Fitting a minibinder to the RGS domain of FlbA

The site on the RGS domain of FlbA, a developmental regulator from Emericella nidulans, poses a problem of mixed chemistry. Its helices display alanines and a glycine among aromatic rings and acidic side chains, so a binder must cover a nonpolar surface without stranding the nearby charges away from water.

Target sequence: SNNARLNHILQDPALRLLFREFLRFSLCEENLSFYIDVSEFTTQYHKFDKVGHFKKPDAVRETLAAAYGLYNAFLAPGSPCELNIDHALRNSLASRMTKAVGDDDSMLKSLQEVVQLFEMAQTSVFKLMSSDSVPKFLRDPKYSAI

Starting minibinder, 90 residues: MSEKEEIIEMAKELIEMGKERYKRRGKKVAPRLTLILLNMLERFLELIRKSNDIKEVAQHLLDQAKGMLILEPTPRAEEMAEVARKVLAR

Backbone model:
Amino acid sequence: SNNARLNHILQDPALRLLFREFLRFSLCEENLSFYIDVSEFTTQYHKFDKVGHFKKPDAVRETLAAAYGLYNAFLAPGSPCELNIDHALRNSLASRMTKAVGDDDSMLKSLQEVVQLFEMAQTSVFKLMSSDSVPKFLRDPKYSAI
Amino acid sequence: MSEKEEIIEMAKELIEMGKERYKRRGKKVAPRLTLILLNMLERFLELIRKSNDIKEVAQHLLDQAKGMLILEPTPRAEEMAEVARKVLAR
Repeated sequence: SNNARLNHILQDPALRLLFREFLRFSLCEENLSFYIDVSEFTTQYHKFDKVGHFKKPDAVRETLAAAYGLYNAFLAPGSPCELNIDHALRNSLASRMTKAVGDDDSMLKSLQEVVQLFEMAQTSVFKLMSSDSVPKFLRDPKYSAI
Repeated sequence: MSEKEEIIEMAKELIEMGKERYKRRGKKVAPRLTLILLNMLERFLELIRKSNDIKEVAQHLLDQAKGMLILEPTPRAEEMAEVARKVLAR
């Protein structure tokens, strides 16, 4: 399936580099950049959660600030890498990031919700790349011999 | 100094405040998260330098000040957010 093909591309450093180049020429490189950056972010979030790191308020604040950086790069209006995702999802992220400042308990809850929303956005971007970008990449004569 | 240049200097100050926080706390943040933040800070500053729209510049300042308020609330970051809000309200 195209989902399996995309997973293979993303797992192979050489194929990932060629796919990024293809997306750059297609003016949708931000989709891959978002996918990769969110994966790194959510992987670290889940590792920290498992080991109880978020019992420390500073760890919550630092992780939430990283999430806000991702929002600013990809989702904030006028960002240079602004994604085309569902308006309801974008609005949910914007609203939750606006409400993130608060006491330590509310900040952890905000972080949990923001991670959930980023995972949803990541899934949406994966499906878009799988359904649109992967078939075009595999058909492109520049890349078909790979 | 122009209004845009003043906002740019505030944005630089926010970036330095964030860097100093991470310098103090560097072992508490995974290297991958640190790289994400540094990339975003540099991208943000590049955007506001290139923008000719003062409201766009102010929106970016507001976004960065909100990020600092999440990381570490300070009166200075709140002041910068208020400066940005006033420009946006015009």

Every complex here is a computed model, and every binding outcome is a prediction drawn from it rather than a measurement. Each variant is built on, and compared with, the best design so far, called the template. Swapped residues always belong to the binder, and the residues they touch belong to the target.

Variant 1. Leu37→Phe changes a helix 2 residue that rests on target Ala66. The result is a large predicted gain, and this variant becomes the template. Phe37 lies against Ala65, while binder Met40 picks up Tyr68 and Asn72. Small alanine side chains probably leave room for a broad ring to fill.

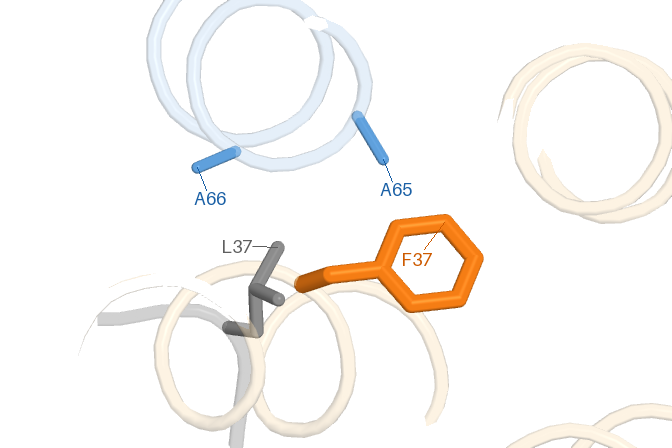
Leu37→Phe beside target Ala65 and Ala66, with the old side chain gray, the new one orange and target residues blue. These views use one predicted model apiece and draw its polar contacts as dashes; only those that persist from model to model count as bonds in the text.

Variant 2. Arg32→Asn + Leu33→Tyr replaces an arginine paired with target Glu40 and a leucine touching Phe41, Gln44, Phe48, Thr63 and Ala66. The prediction is essentially unchanged, and the template stays. Asn32 hydrogen-bonds to Gln44, while Tyr33 keeps the leucine's neighbors and bonds to the backbone of Phe41 and Tyr45. These bonds may offset the missing salt bridge.

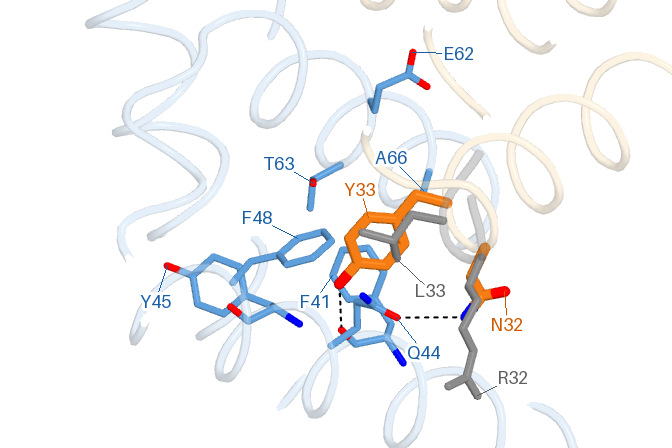
Arg32→Asn + Leu33→Tyr near target Phe41, Gln44, Tyr45 and Phe48.

Variant 3. Ala30→Tyr + Met40→Ala + Ile70→Gln alters contacts with, respectively, target Phe48; Tyr68, Gly69 and Asn72; and Arg61, Leu64, Ala65 and Tyr68. A predicted loss follows. Tyr30 reaches further, but Ala40 keeps only Gly69, Gln70 touches Ala65 and Val101, and the binder shifts and gives up salt bridges. Reduced nonpolar packing is a plausible cause, though no swap is isolated.

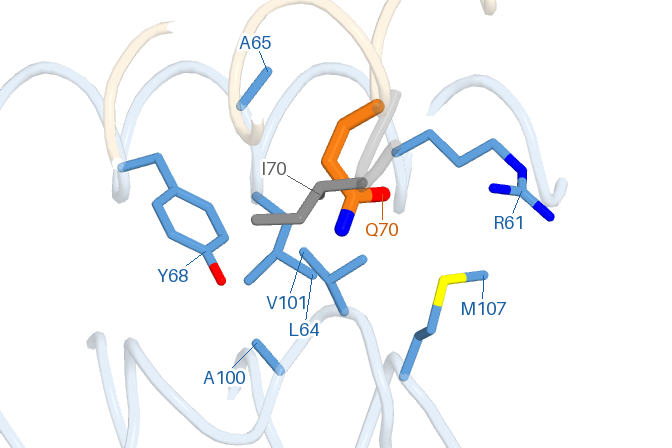
Ile70→Gln near target Leu64, Ala65, Tyr68 and Val101.

Variant 4. In Arg21→Tyr + Leu35→Arg + Lys66→Arg, the old arginine pairs with target Asp58 and Glu62, the leucine has no lasting partner, and the lysine lies on Tyr68. Together they bring a predicted gain, and all three enter the template. Tyr21 lies against Glu62 and hydrogen-bonds to it, and binder Arg25 now also pairs with Glu62. Since Arg35 and Arg66 make little contact, this rearrangement may be responsible.

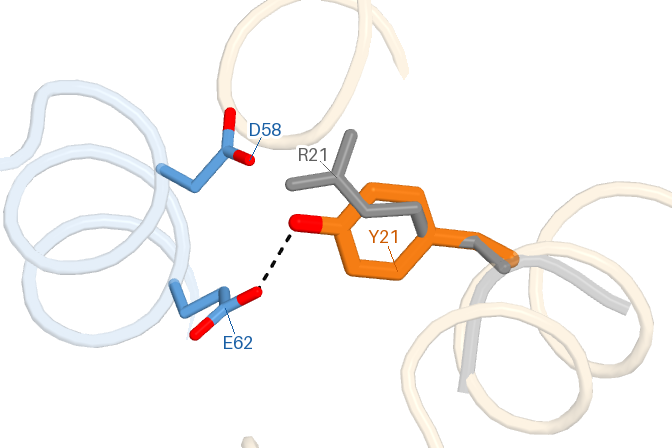
Arg21→Tyr beside target Asp58 and Glu62.

Variant 5. Phe44→Lys + Leu47→Arg exchanges a ring touching target Asn72 and a leucine without a stable contact. The pair yields a predicted gain and is carried forward. Lys44 adds a hydrogen bond to Asn72, and Arg47 bonds to the backbone of Gly78. Long hydrogen-bond donors appear to suit this edge, although the two contributions are not separated.

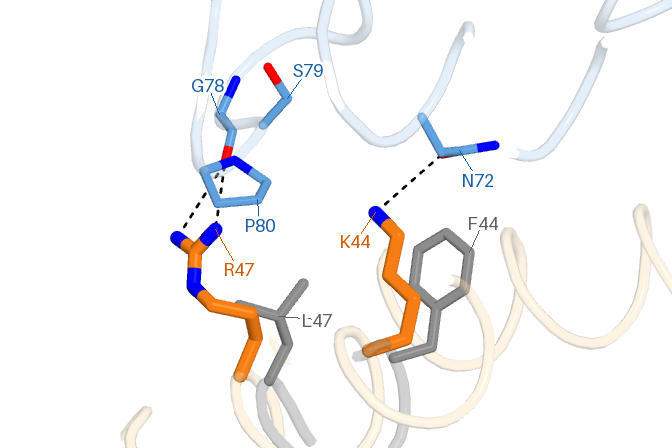
Phe44→Lys + Leu47→Arg near target Asn72, Gly78 and Pro80.

Variant 6. Arg25→Lys + Pro73→Glu replaces an arginine bridging target Asp58 and Glu62 and a loop proline grazing Arg61. The outcome is a predicted loss. Glu73 pairs with Arg61, but Lys25 holds only Asp58. Lysine may span two carboxylates less well than arginine, or removing proline may loosen the loop.

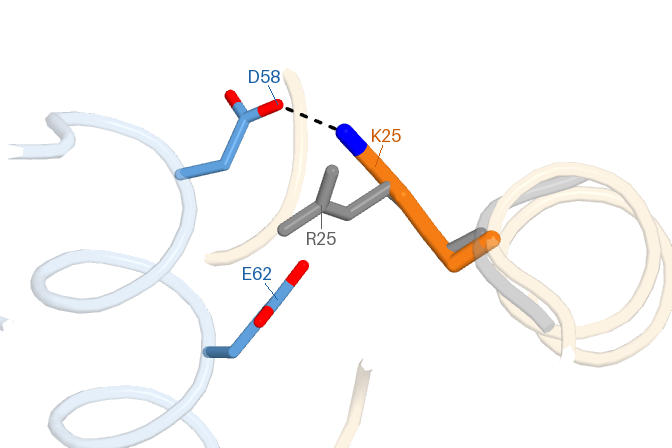
Arg25→Lys with target Asp58 and Glu62.

Variant 7. Ile70→Trp enlarges a helix 3 residue nestled among target Leu64, Ala65, Tyr68 and Ala100. This single swap gives a predicted loss. Trp70 keeps the first three partners and reaches Met97 and Val101, so the contacts offer no clear explanation. The rigid indole may simply fit less comfortably.

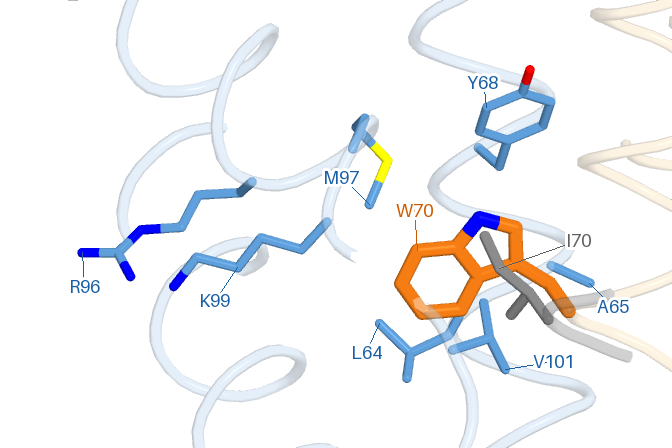
Ile70→Trp among target Leu64, Ala65, Tyr68, Met97 and Val101.

Variant 8. Tyr21→Asn + Arg32→Tyr + Arg43→Ile changes the partner of target Glu62, the partner of Glu40 and Gln44, and a residue brushing Ala73. The predicted loss is large. Tyr32 meets Asp37 and Glu40, and Ile43 meets Pro80, but Asn21 holds nothing and binder Arg25 releases Glu62. Because variant 2 tolerates replacing Arg32, disruption around Glu62 seems the likelier cause.

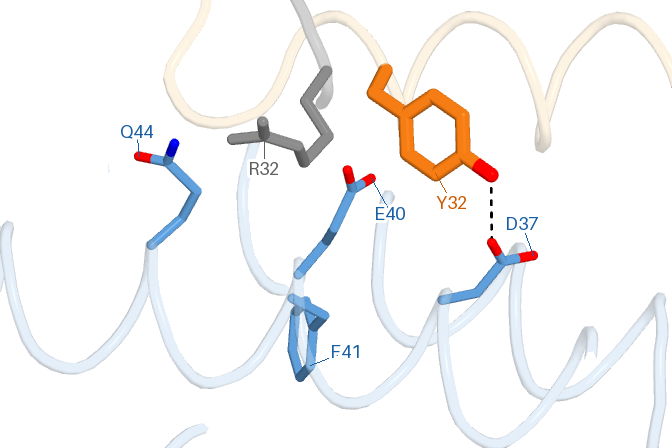
Arg32→Tyr near target Asp37, Glu40 and Gln44.

Variant 9. Ala30→Ser + Leu33→Phe + Arg66→Lys involves an alanine on target Gln44 and Phe48, a leucine on Phe41, Thr63 and Ala66, and an arginine on Tyr68. Neither gain nor loss is predicted, so the template stands. Ser30 keeps its neighbors, Phe33 adds Gln44 and Phe48, and Lys66 only grazes Tyr68. Position 33 again seems to have room for a ring.

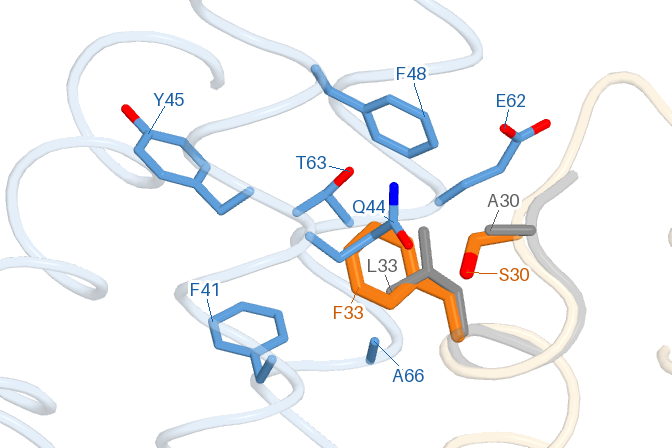
Ala30→Ser + Leu33→Phe beside target Phe41, Gln44 and Phe48.

Variant 10. Arg25→Lys + Arg47→Ser + Gly67→Trp alters the bridge to target Asp58 and Glu62, the bond to Gly78, and a glycine skimming Ala65 and Tyr68. A large predicted loss results. Lys25 drops Glu62, Ser47 has no lasting partner, and Trp67 presses on Ala65 and Tyr68 as the binder moves. Bulk at position 67 may wedge the helices apart, compounding the missing polar contacts.

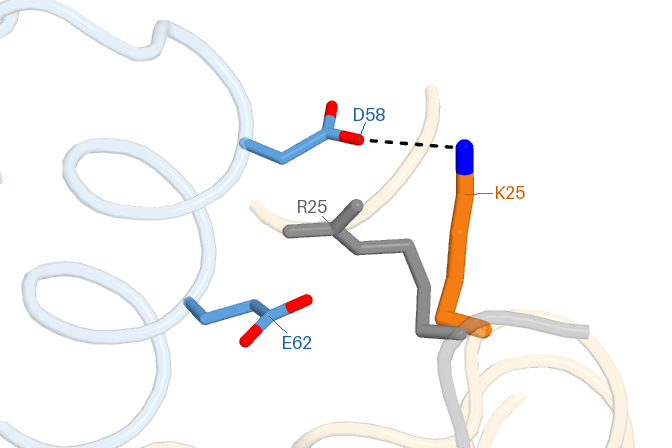
Arg25→Lys near target Asp58 and Glu62.

Variant 11. Arg32→Val + Met40→Phe + Arg47→Leu changes helix 2 where it meets target Glu40 and Gln44; Tyr68, Gly69 and Asn72; and Gly78. Predicted binding stays about level, and none is adopted. Val32 and Phe40 keep the same neighbors, while Leu47 settles on Pro80. Nonpolar contact may substitute for the lost salt bridge and hydrogen bonds.

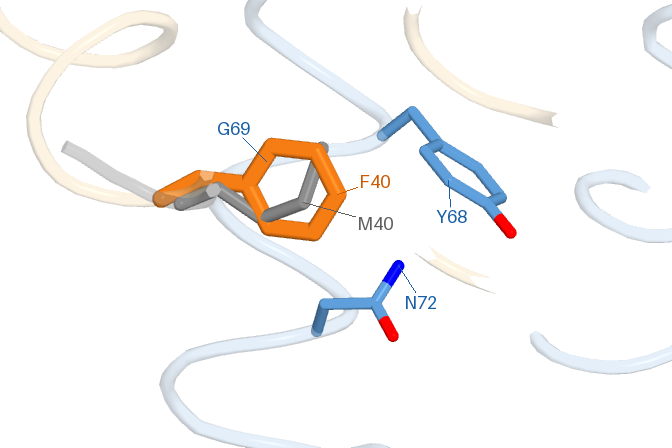
Met40→Phe against target Tyr68, Gly69 and Asn72.

Variant 12. Arg32→Ser + Asp63→Ile + Arg66→Ile replaces the salt-bridge partner of target Glu40 and two neighbors of Tyr68, with Asp63 bonding through its own backbone. The combination produces a predicted loss. Ser32 retains a bond to Gln44 and both isoleucines touch Tyr68, but the binder shifts and its Leu33 leaves Phe41 and Ala66. New packing by Ile63 on Tyr71, Asn72 and Met97 may draw it out of register.

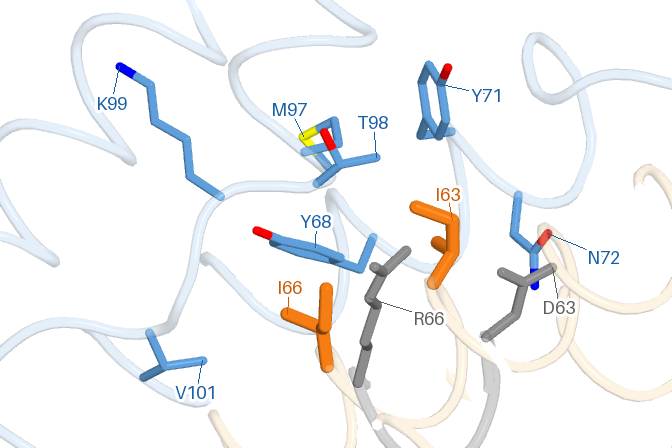
Asp63→Ile + Arg66→Ile near target Tyr68, Tyr71, Met97 and Thr98.

Variant 13. Tyr21→Arg + Arg66→Asn + Gly67→Leu changes the ring on target Glu62, the arginine on Tyr68 and the glycine beside Ala65 and Tyr68. There is a large predicted loss, with no reliable placement of the binder from which to read contacts. Earlier templates accommodate Arg21, so crowding at position 67 is a reasonable suspicion, as in variant 10.

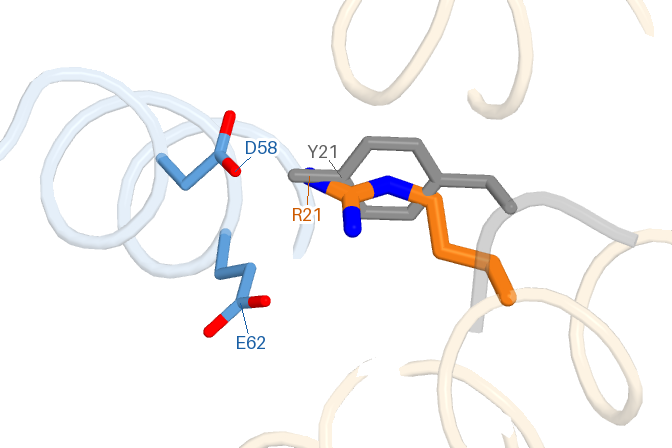
Tyr21→Arg with target Asp58 and Glu62.

Variant 14. Arg47→Met removes the group that bonds to the backbone of target Gly78. The prediction hardly moves, and Arg47 stays. Met47 lies on Ser79 and Pro80, suggesting that this target loop accepts packing about as readily as hydrogen bonding.

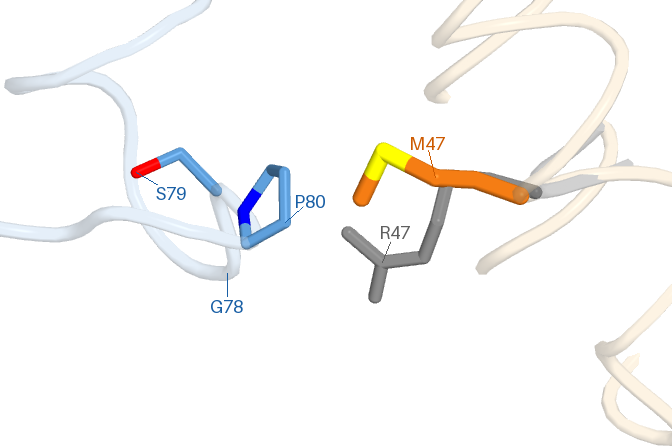
Arg47→Met beside target Gly78, Ser79 and Pro80.

Variant 15. Met40→Phe, now alone, replaces the side chain covering target Tyr68, Gly69 and Asn72. No clear change is predicted, and the template keeps methionine. The ring covers the same residues, so either large nonpolar side chain apparently serves.

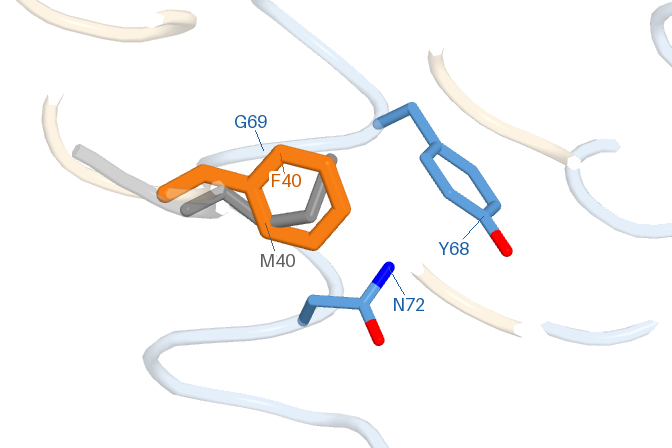
Met40→Phe over target Tyr68, Gly69 and Asn72.

Variant 16. Asp63→Leu + Ile70→Phe + Leu71→Asp alters helix 3 where it meets target Tyr68; Leu64, Ala65, Tyr68 and Ala100; and Glu62 and Ala65. The variant suffers a large predicted loss, and its docking is too uncertain to assign contacts. Asp71 could be repelled by Glu62, and Phe70 may share the difficulty of Trp70.

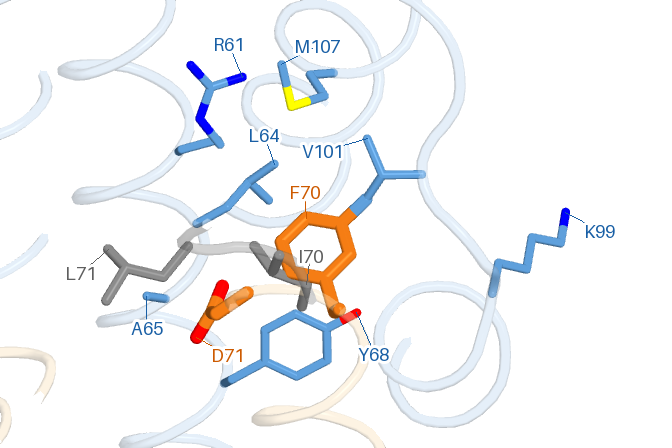
Ile70→Phe + Leu71→Asp with target Arg61, Leu64, Ala65 and Tyr68.

Variant 17. Lys28→His + Val29→Lys changes a loop in which lysine brushes target His53 and Glu62, and valine rests on Glu62. Predicted binding is much the same, leaving the template in place. His28 hydrogen-bonds to Glu62 while Lys29 scarcely reaches Gln44, perhaps an even trade.

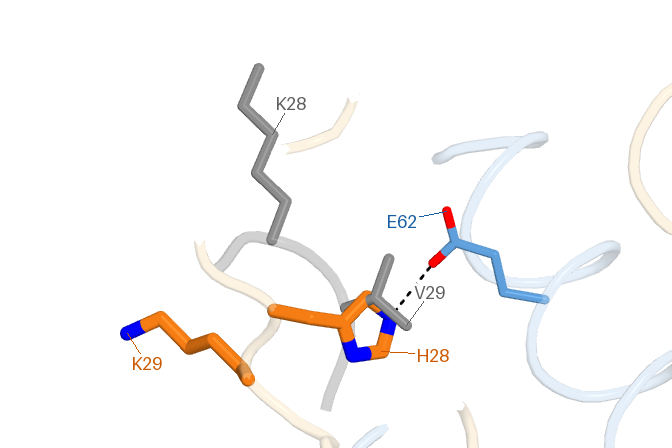
Lys28→His + Val29→Lys near target Glu62.

Variant 18. Arg66→Ile takes the charge from a residue lying on target Tyr68. It brings no appreciable predicted gain or loss and is not kept. Ile66 still touches Tyr68, so the charge seems dispensable, and this swap alone is unlikely to explain variant 12.

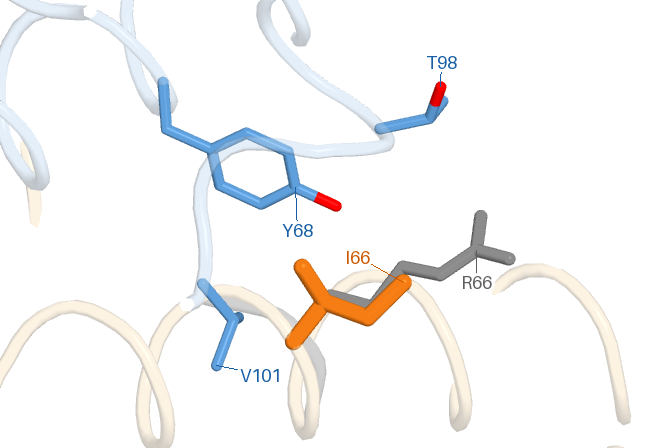
Arg66→Ile beside target Tyr68, Thr98 and Val101.

Variant 19. Asp63→Phe puts a ring on the residue whose backbone bonds to target Tyr68. The predicted loss is slight. That bond survives, and the local contacts give no explanation, although binder Leu33 slips off Phe41 elsewhere.

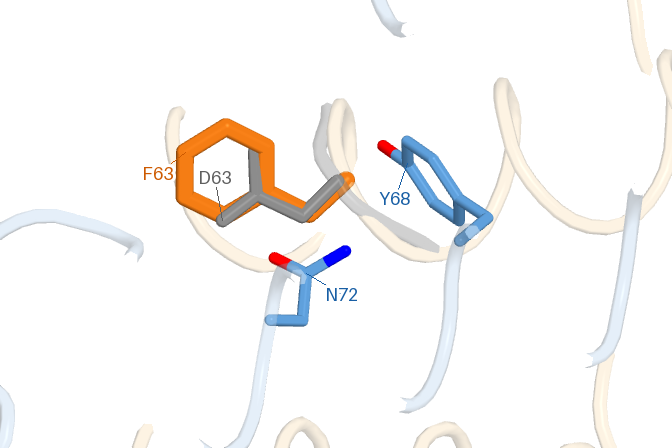
Asp63→Phe near target Tyr68 and Asn72.

The best design overall is variant 5, a large predicted gain over the start with a confidently modeled interface. It carries Arg21→Tyr + Leu35→Arg + Leu37→Phe + Phe44→Lys + Leu47→Arg + Lys66→Arg.

Final sequence: MSEKEEIIEMAKELIEMGKEYYKRRGKKVAPRLTRIFLNMLERKLERIRKSNDIKEVAQHLLDQARGMLILEPTPRAEEMAEVARKVLAR

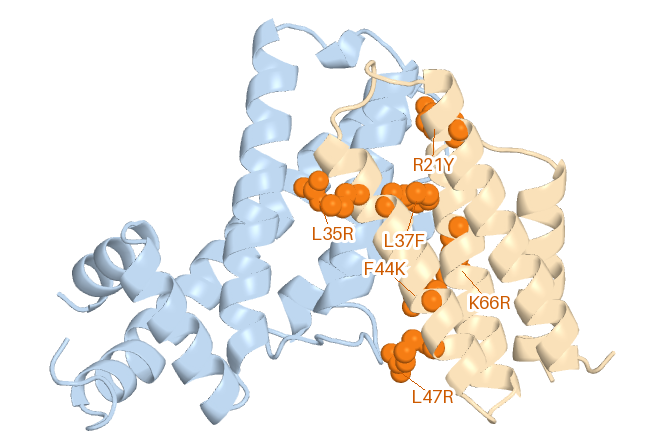
The final complex, with the target pale blue, the binder pale orange and side chains that differ from the start as orange spheres.

For this target, the predictions favor a nonpolar center with polar edges. Binder Phe37, the only swap to give a predicted gain by itself, joins Ile70 and Leu71 around target Ala65. Binder Leu33 and Ile36 cover Ala66, with room for a ring at position 33, and methionine or phenylalanine at position 40 covers Gly69. At the acidic edge, the models favor binder Tyr21 on Glu62 and Arg25 across Asp58 and Glu62. At the other edge they favor Lys44 on target Asn72, together with a long side chain, charged or not, at position 47. Binder positions 32 and 66 appear permissive.

The predictions argue against tryptophan at binder position 70 and, mildly, phenylalanine at 63. With less certainty, because the evidence comes from combined swaps, they also argue against bulk in place of Gly67, an acid at 71, glutamine or phenylalanine at 70, and shorter side chains at 21, 25 and 40.